Target, a Phage-Barnase-EndoU-ColicinE5/D-RelE like nuclease 3 domain-containing protein from Eubacteriales: MKTLNPNWNDLKKIAATRVPELLYQTEYSFVGLIDLNHHTISRCRLDAKSGEDFLTSTDSYERICELMKRLHIPPVDYDYFDSHNPLTKVKHALDTHGNYSYTLHHVKNNKEQIVRYNFVYFDKEQQLVLSTIQDISYLAYQDFVTGDLNRIGF

Starting binder, a nanobody (VHH): QVQLVESGGGSVQAGGSLRLSCAASGSISSFDVMGWYRQAPGKQRELVAAIIINGYILYADFVKGRFTISRDNAKNTVYLQMNSLKPEDTAVYYCKAEKYDFFGPGRDKFYWGQGTQVTVSS

Modelled complex:
């Protein structure tokens, strides 16, 4: 009889749940809802409670892109960011491939991080797009070190 | 806790100049963006100019080099120099200060002044 940890099946269940959560538990720098027809973006309040507005801070999408660029994107990445953020490119990629993402550097508190911008239709008929920014620095480092974790399925 | 006070509005003939000031006071020591908006009667409020804490400046297209925004971080004050004024510039001008929560739960803070009237007669 092979001796196993008596909680092995529970540990396997916990690991199956927790490992994907750990891979997705990077802080989102931004979660927004884009209206492609009006060129607006609203912030999603992930901590909103019943009776609070979940969508707030509605502004021009292009204005928010410019703010993000000037506040958090290294100047060496400006041209790359400008070539990827136009809503015409976002819509084309979503209509063609069903999703759209790109990666670049952010600066936060004088530290660089690697982030991924992601876009997916929230409601295609209404032309609403969910936009997220995810810190993936540990994934890029793990890709370098181990290889096995660099394919997390996004 | 945060108060924005505009000054420098008034009446001027077309072609004239005015300088607006907005002083921020209160519990927030720095803002990511300070800027000016305007609203004419029956129209929506529109951006005029904004300056980001890193020094980058954004102007609305209608400004076309006639207005200059500047910021004195030590005084927490933003200025709008308006030259070559036209009757179309007649509006209430509002100061706005913005603090973004990009790395948190999305609770951005926006503050507005009461506005200052600018009237440009032909």
């Amino acid at each position: 009889m092979k001796t196993l940890n008596p909680n092995w099946n529970d540990l396997k269940k916990i690991a199956a749940t927790r490992v994907p959560e750990l891979l997705y538990q990077t802080e989102y720098s931004f979660v927004g809802l884009i209206d492609l027809n009006h060129h607006t973006i609203s912030r999603c309040r992930l901590d909103a409670k019943s009776g609070e507005d979940f969508l707030t801070s509605t502004d021009s999408y292009e204005r928010i892109c410019e703010l993000m660029k000037r506040l958090h994107i290294p100047p060496v990445d400006y041209d790359y960011f400008d070539s990827h953020n136009p809503l015409t490119k976002v819509k084309h990629a979503l209509d063609t491939h069903g999703n759209y993402s790109y990666t670049l550097h952010h600066v936060k508190n004088n530290k660089e991080q690697i982030v991924r911008y992601n876009f997916v239709y929230f409601d295609k008929e209404q032309q609403l797009v969910l936009s997220t920014i995810q810190d993936i620095s540990y994934l890029a480092y793990q890709d370098f070190v181990t290889g096995d974790l660099n394919r997390i399925g996004f | 806790q945060v108060q924005l006070v505009e000054s420098g509005g008034g009446s001027v003939q077309a072609g004239g100049s005015l300088r607006l000031s907005c002083a921020a006071s209160g519990s927030i020591s720095s803002f990511d963006v300070m800027g000016w908006y305007r609203q004419a009667p029956g129209k929506q409020r529109e951006l005029v100019a904004a300056i980001i804490i890193n020094g980058y400046i954004l102007y609305a297209d209608f400004v076309k080099g006639r207005f200059t925004i500047s910021r004195d971080n030590a005084k927490n004050t933003v200025y709008l120099q308006m030259n070559s004024l036209k009757p179309e510039d007649t509006a209430v001008y509002y100061c706005k200060a913005e603090k973004y929560d990009f790395f948190g739960p999305g609770r951005d803070k926006f503050y507005w002044g009461q506005g200052t009237q600018v009237t440009v007669s032909s």

The site comprised a target helix from R63 to H72, neighbouring strands bearing F30, R43 and K108, and polar loops bearing R45, D47, E52 and S57. The binder's CDR1 and CDR2 met the helix, while CDR3 reached all three regions. Numbering is sequential along each chain and follows no antibody scheme. All structures, and every verdict on binding, came from computation rather than measurement.

## Trial 1: F103Y

F103Y, in CDR3, was predicted to be harmless but offered no gain, so the starting sequence remained the working design. Tyrosine kept the ring's contacts with target S29, H72 and K108 and added a hydrogen bond to H106. Binder F102 lost contact with target H72, possibly offsetting that bond.

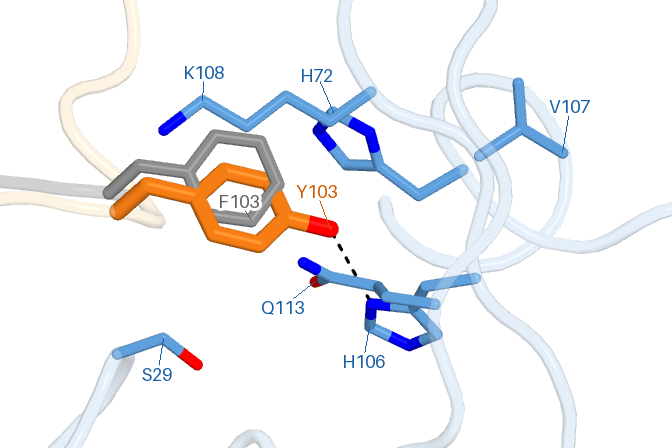
F103Y near target S29, H72, H106 and K108, with the old side chain gray, the new one orange and target residues blue. Here and below, any dashes link polar atoms that lie close in one sampled model; some don't hold up in repeat predictions, and the text doesn't count them.

## Trial 2: Y100T

The CDR3 mutation Y100T weakened the modelled interaction and was dropped. Tyrosine had hydrogen-bonded to target R63 and lain against I64 and L67; threonine, probably too short, reached only L67. The backbone hydrogen bond from binder D101 also moved from target R43 to R45.

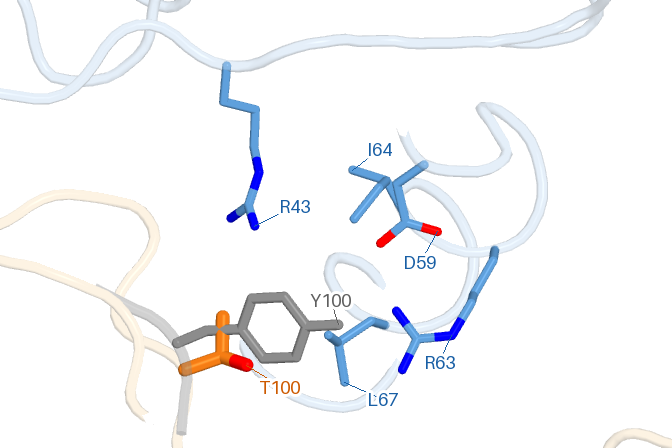
Y100T beside target R63, I64 and L67.

## Trial 3: L58D

L58D, in CDR2, was predicted to be helpful and entered the working design. It replaced a hydrophobic side chain with an acidic one, but neither touched the target consistently, so the contacts left the gain unexplained.

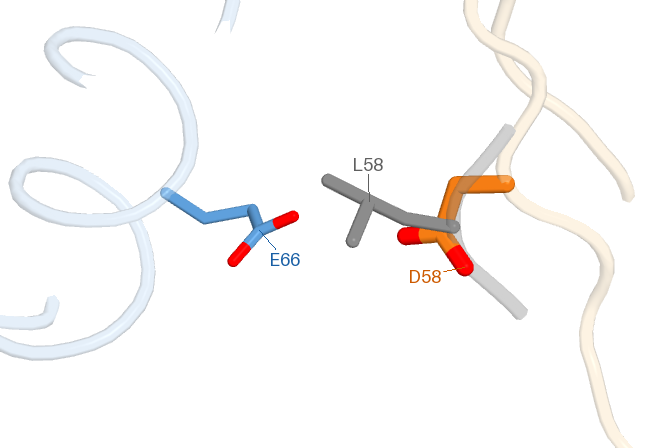
L58D with target E66.

## Trial 4: Y56F, F103I, G106S

With Y56F in CDR2 and F103I and G106S in CDR3, the modelled interaction became much weaker, and none was kept. Removing the hydroxyl at binder position 56 cost the hydrogen bond to target E66. Isoleucine at 103 lost target H106, while position 106 stayed marginal to the interface. Binder D108 also lost its hydrogen bond to target S57. No single mutation could be blamed.

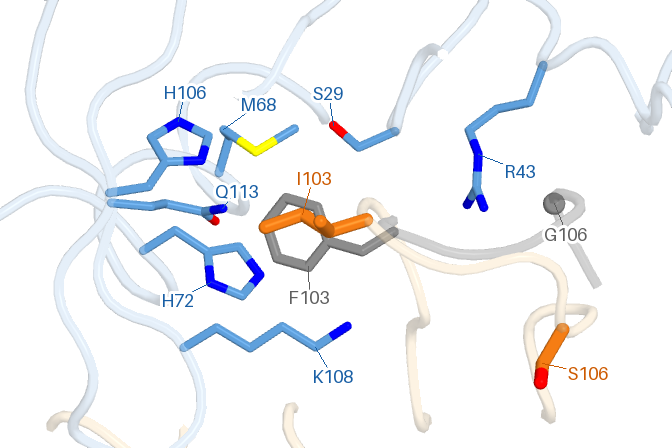
F103I and G106S among target S29, R43, H72, H106 and K108.

## Trial 5: F102W

F102W, in CDR3, was predicted to be harmful and was set aside. Phenylalanine had rested against target F30, R43 and M68. The larger indole gave up R43 and added I64, L67, L71 and H72 on the target helix. This broader hydrophobic contact offered no clear reason for the decline.

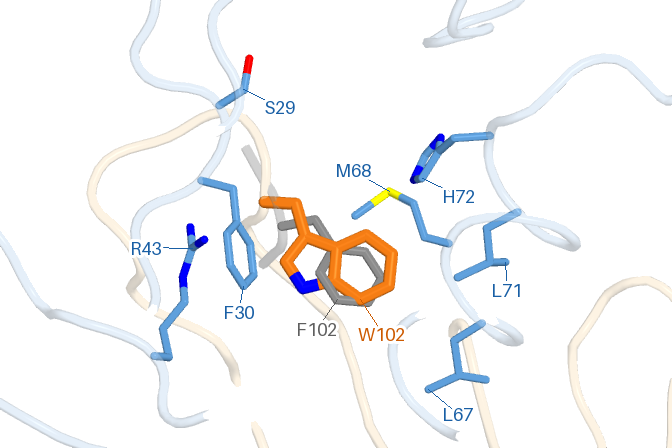
F102W near target F30, R43, L67, M68, L71 and H72.

## Trial 6: Y56V, E98V, R107L

Combining Y56V in CDR2 with E98V and R107L in CDR3 greatly weakened the modelled interaction, and the working design stood. The variant could not be placed reliably. The original residues had supplied, respectively, a hydrogen bond to target E66, a salt bridge to R63, and salt bridges to D47 and E52. Aliphatic side chains can make none of these, a plausible cause.

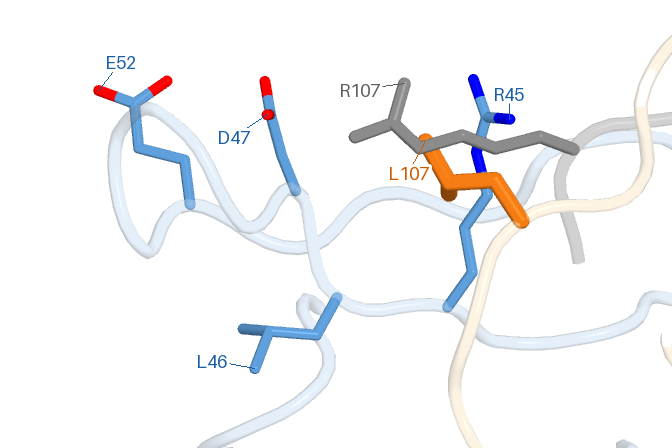
R107L near target R45, D47 and E52.

## Trial 7: D32L, I52R, E98F

D32L, I52R and E98F, one in each CDR, were together predicted to be very harmful and were discarded. No dependable pose emerged. Binder D32 had touched target L71, and binder I52 had sat against target L67, R70 and L71, where arginine would presumably face both leucines and a like charge. E98F also removed the acid paired with target R63.

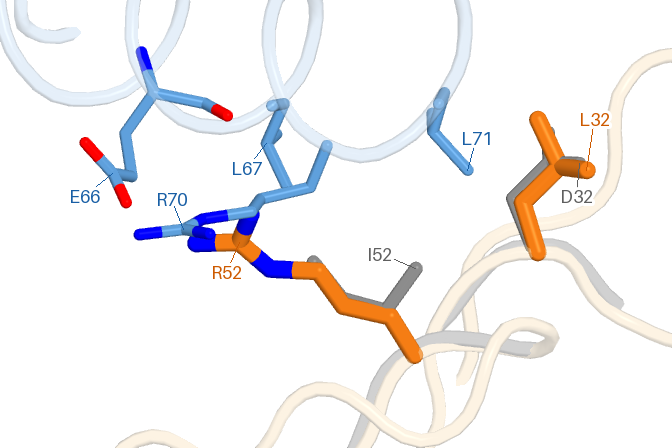
I52R and D32L laid onto the earlier design's pose, near target L67, R70 and L71.

## Trial 8: I52L, F102W, R107E

The modelled interaction grew stronger with I52L in CDR2 plus F102W and R107E in CDR3, and all three were carried forward. Leucine preserved the contacts with target L67, R70 and L71, and tryptophan again spread across target F30 and the helix. Binder R107 had paired with target D47 and E52 but lain close to the like-charged R45; glutamate formed a salt bridge with R45 instead. Binder G104 and G106 gained backbone hydrogen bonds to target R43.

Since F102W alone had been predicted to be harmful, the gain apparently depended on one or both of its companions.

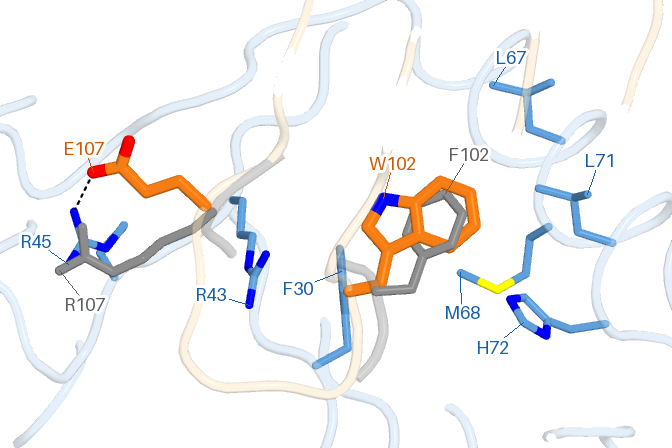
F102W and R107E with target F30, R43, R45, M68 and L71.

## Trial 9: E98S, P105A, E107D

The CDR3 mutations E98S, P105A and E107D left the modelled interaction far weaker and were rejected. The resulting pose was too uncertain to interpret. Binder P105 had only grazed the target, but serine could not replace the salt bridge to target R63, and the shorter aspartate may have reached target R45 less easily.

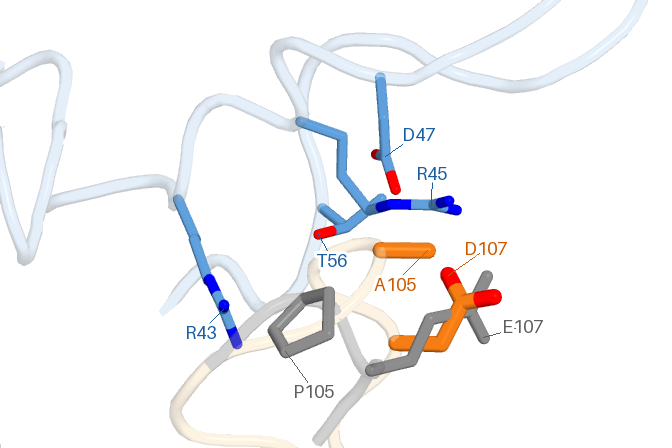
E107D and P105A laid onto the earlier design's pose, near target R43, R45 and D47.

## Trial 10: N54T, G106A, E107I

N54T in CDR2, with G106A and E107I in CDR3, was predicted to be harmful, and the set was not kept. Threonine traded a hydrogen bond to the target's R70 backbone for contact with L71. The backbone bond at binder position 106 switched from target R43 to T56, and isoleucine touched target R45 without a salt bridge. Any of these polar losses could have contributed.

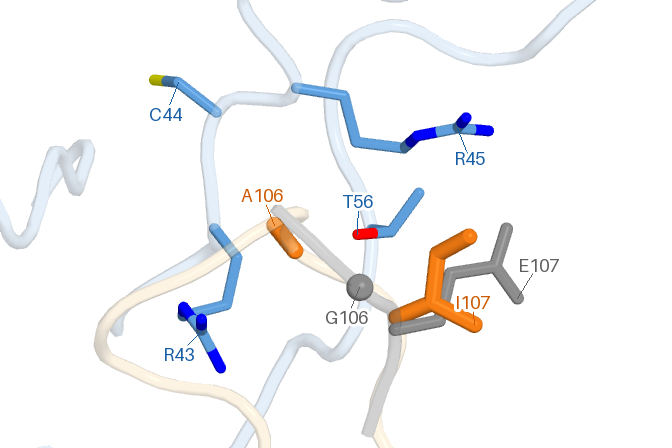
G106A and E107I near target R43, R45 and T56, with the old binder laid onto the new pose.

## Trial 11: Y100R

Y100R made the modelled interaction much weaker, so tyrosine stayed. Arginine formed a salt bridge with target D59 but put a positive charge beside R63, the former hydrogen-bond partner. Binder W102 also came away from target L67, L71 and H72. These costs seemingly outweighed even a further salt bridge, from binder D58 to target R63.

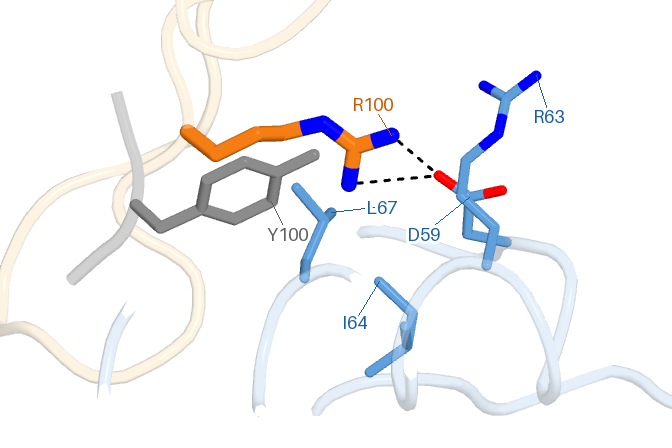
Y100R among target D59, R63, I64 and L67.

## Trial 12: Y100M

Y100M was predicted to be very harmful and was dropped. The variant had no trustworthy placement on the target. Methionine lacks the ring and hydroxyl with which tyrosine had engaged target L67 and R63, suggesting that hydrophobicity alone was insufficient here.

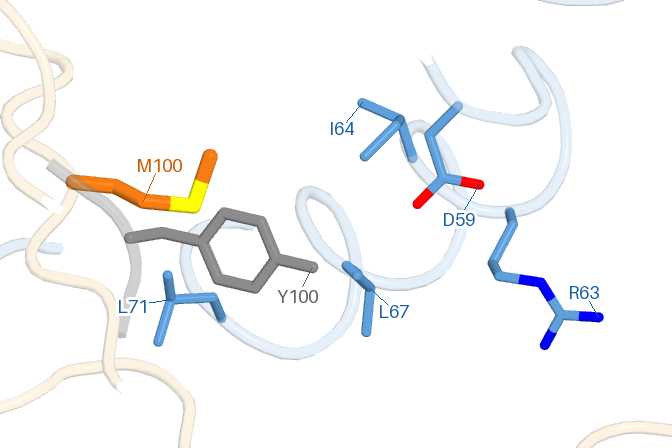
Y100M near target R63, I64 and L67.

## Trial 13: E107Y

With E107Y the modelled interaction got weaker, and glutamate was retained. Tyrosine still leaned on target R45 and hydrogen-bonded to D47, but this apparently did not repay the lost R45 salt bridge. Binder D108 also lost its packing against target S57.

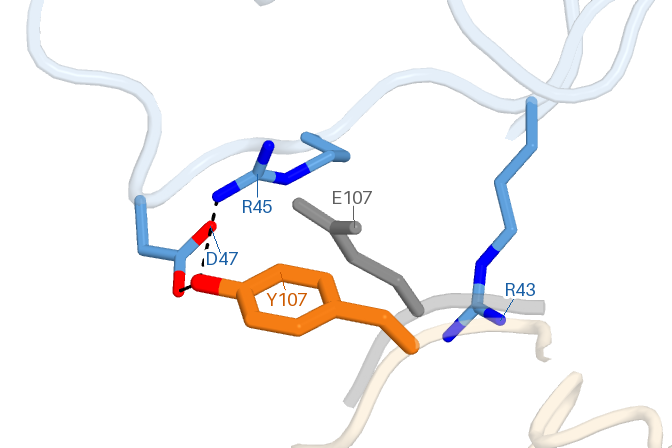
E107Y beside target R43, R45 and D47.

## Trial 14: F103L

F103L was predicted to be harmful, leaving the working design unchanged. Phenylalanine had contacted target S29, F30, M68, H72, H106 and K108. Leucine kept only H72 and K108, though it added a backbone hydrogen bond to the latter. Binder W102 lost target L71 and H72. An aromatic ring probably filled this pocket better.

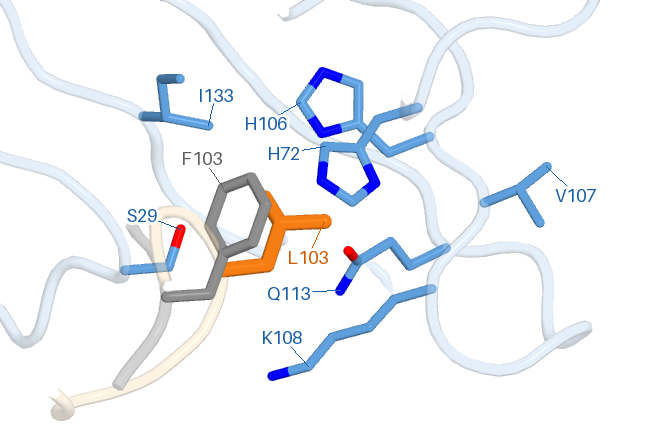
F103L among target S29, H72, H106 and K108.

## Trial 15: D101N

D101N, in CDR3, strengthened the modelled interaction and joined the working design. The neutral amide left the backbone hydrogen bond to target R43 intact. Binder G106 gained a backbone bond to target D47, while binder E107 and D108 lost packing against target R45 and S57, respectively. Removing the charge may have let the loop settle differently, but the contacts gave no firm explanation.

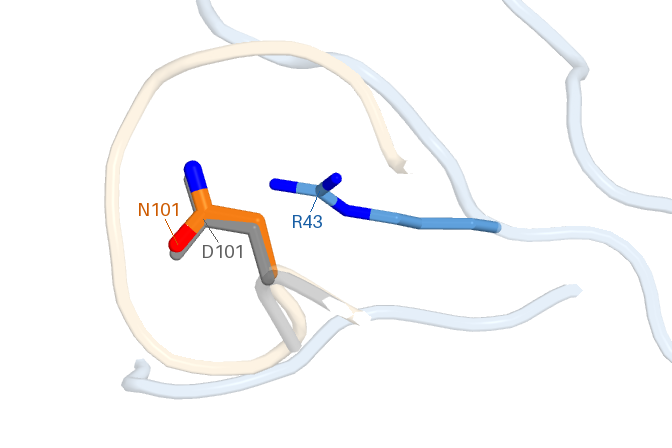
D101N beside target R43.

## Trial 16: D108K

The CDR3 charge reversal D108K was predicted to be very harmful and was rejected. Aspartate had formed a salt bridge with target R43 and a hydrogen bond to S57. Lysine stayed in contact with target S57 and reached T58 and D59, but gave up R43 and approached the positive K2, which probably cost more. Binder F103 and F110 also lost target H106 and S57, respectively.

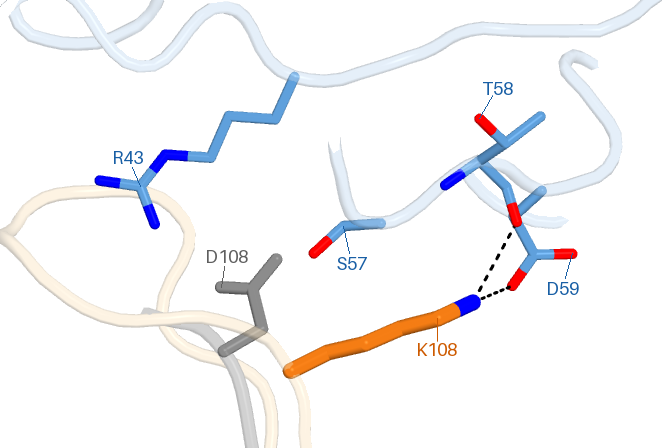
D108K near target R43, S57, T58 and D59.

## Final design and what the predictions favored

The best design came from trial 15 and carried I52L, L58D, D101N, F102W and R107E. Its modelled interaction was far stronger than that of the start, with a confidently predicted interface.

Final sequence: QVQLVESGGGSVQAGGSLRLSCAASGSISSFDVMGWYRQAPGKQRELVAAILINGYIDYADFVKGRFTISRDNAKNTVYLQMNSLKPEDTAVYYCKAEKYNWFGPGEDKFYWGQGTQVTVSS

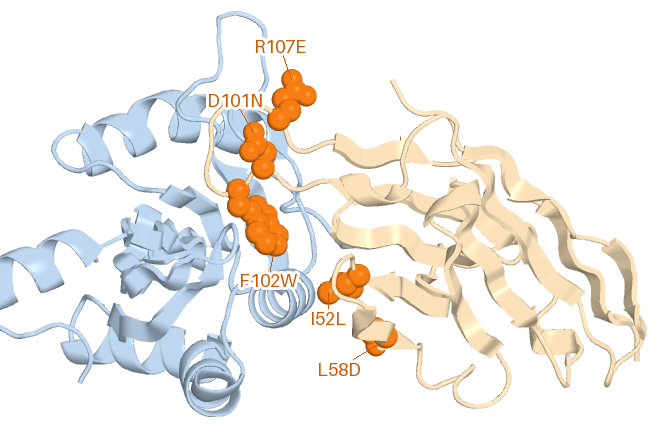
The final complex, with the target pale blue, the binder pale orange and side chains that differ from the start as orange spheres.

The predictions favored an aromatic core in the binder's CDR3: tyrosine at 100 to span target R63 and L67, and phenylalanine or tyrosine at 103 against target S29, H72 and K108. Tryptophan at 102 covered target F30 and the helix, but was favored only alongside I52L and R107E. In CDR2, the preferred designs had an aliphatic residue at 52, hydrogen bonds from 54 and 56 to the target helix, and aspartate at 58.

Around that core, the predictions favored acids facing target arginines: binder E98 at target R63, and binder D108 at target R43. Every variant lacking E98 fared far worse, though each carried other mutations. Glutamate was also preferred at binder 107, yet in the final model it lay near target E52 without its R45 salt bridge, so its role remained uncertain. At 101, neutral asparagine beat the acid.

The predictions argued against replacing binder Y100, making 103 aliphatic, reversing the charge at 108, or exchanging several polar contacts for hydrophobic side chains at once.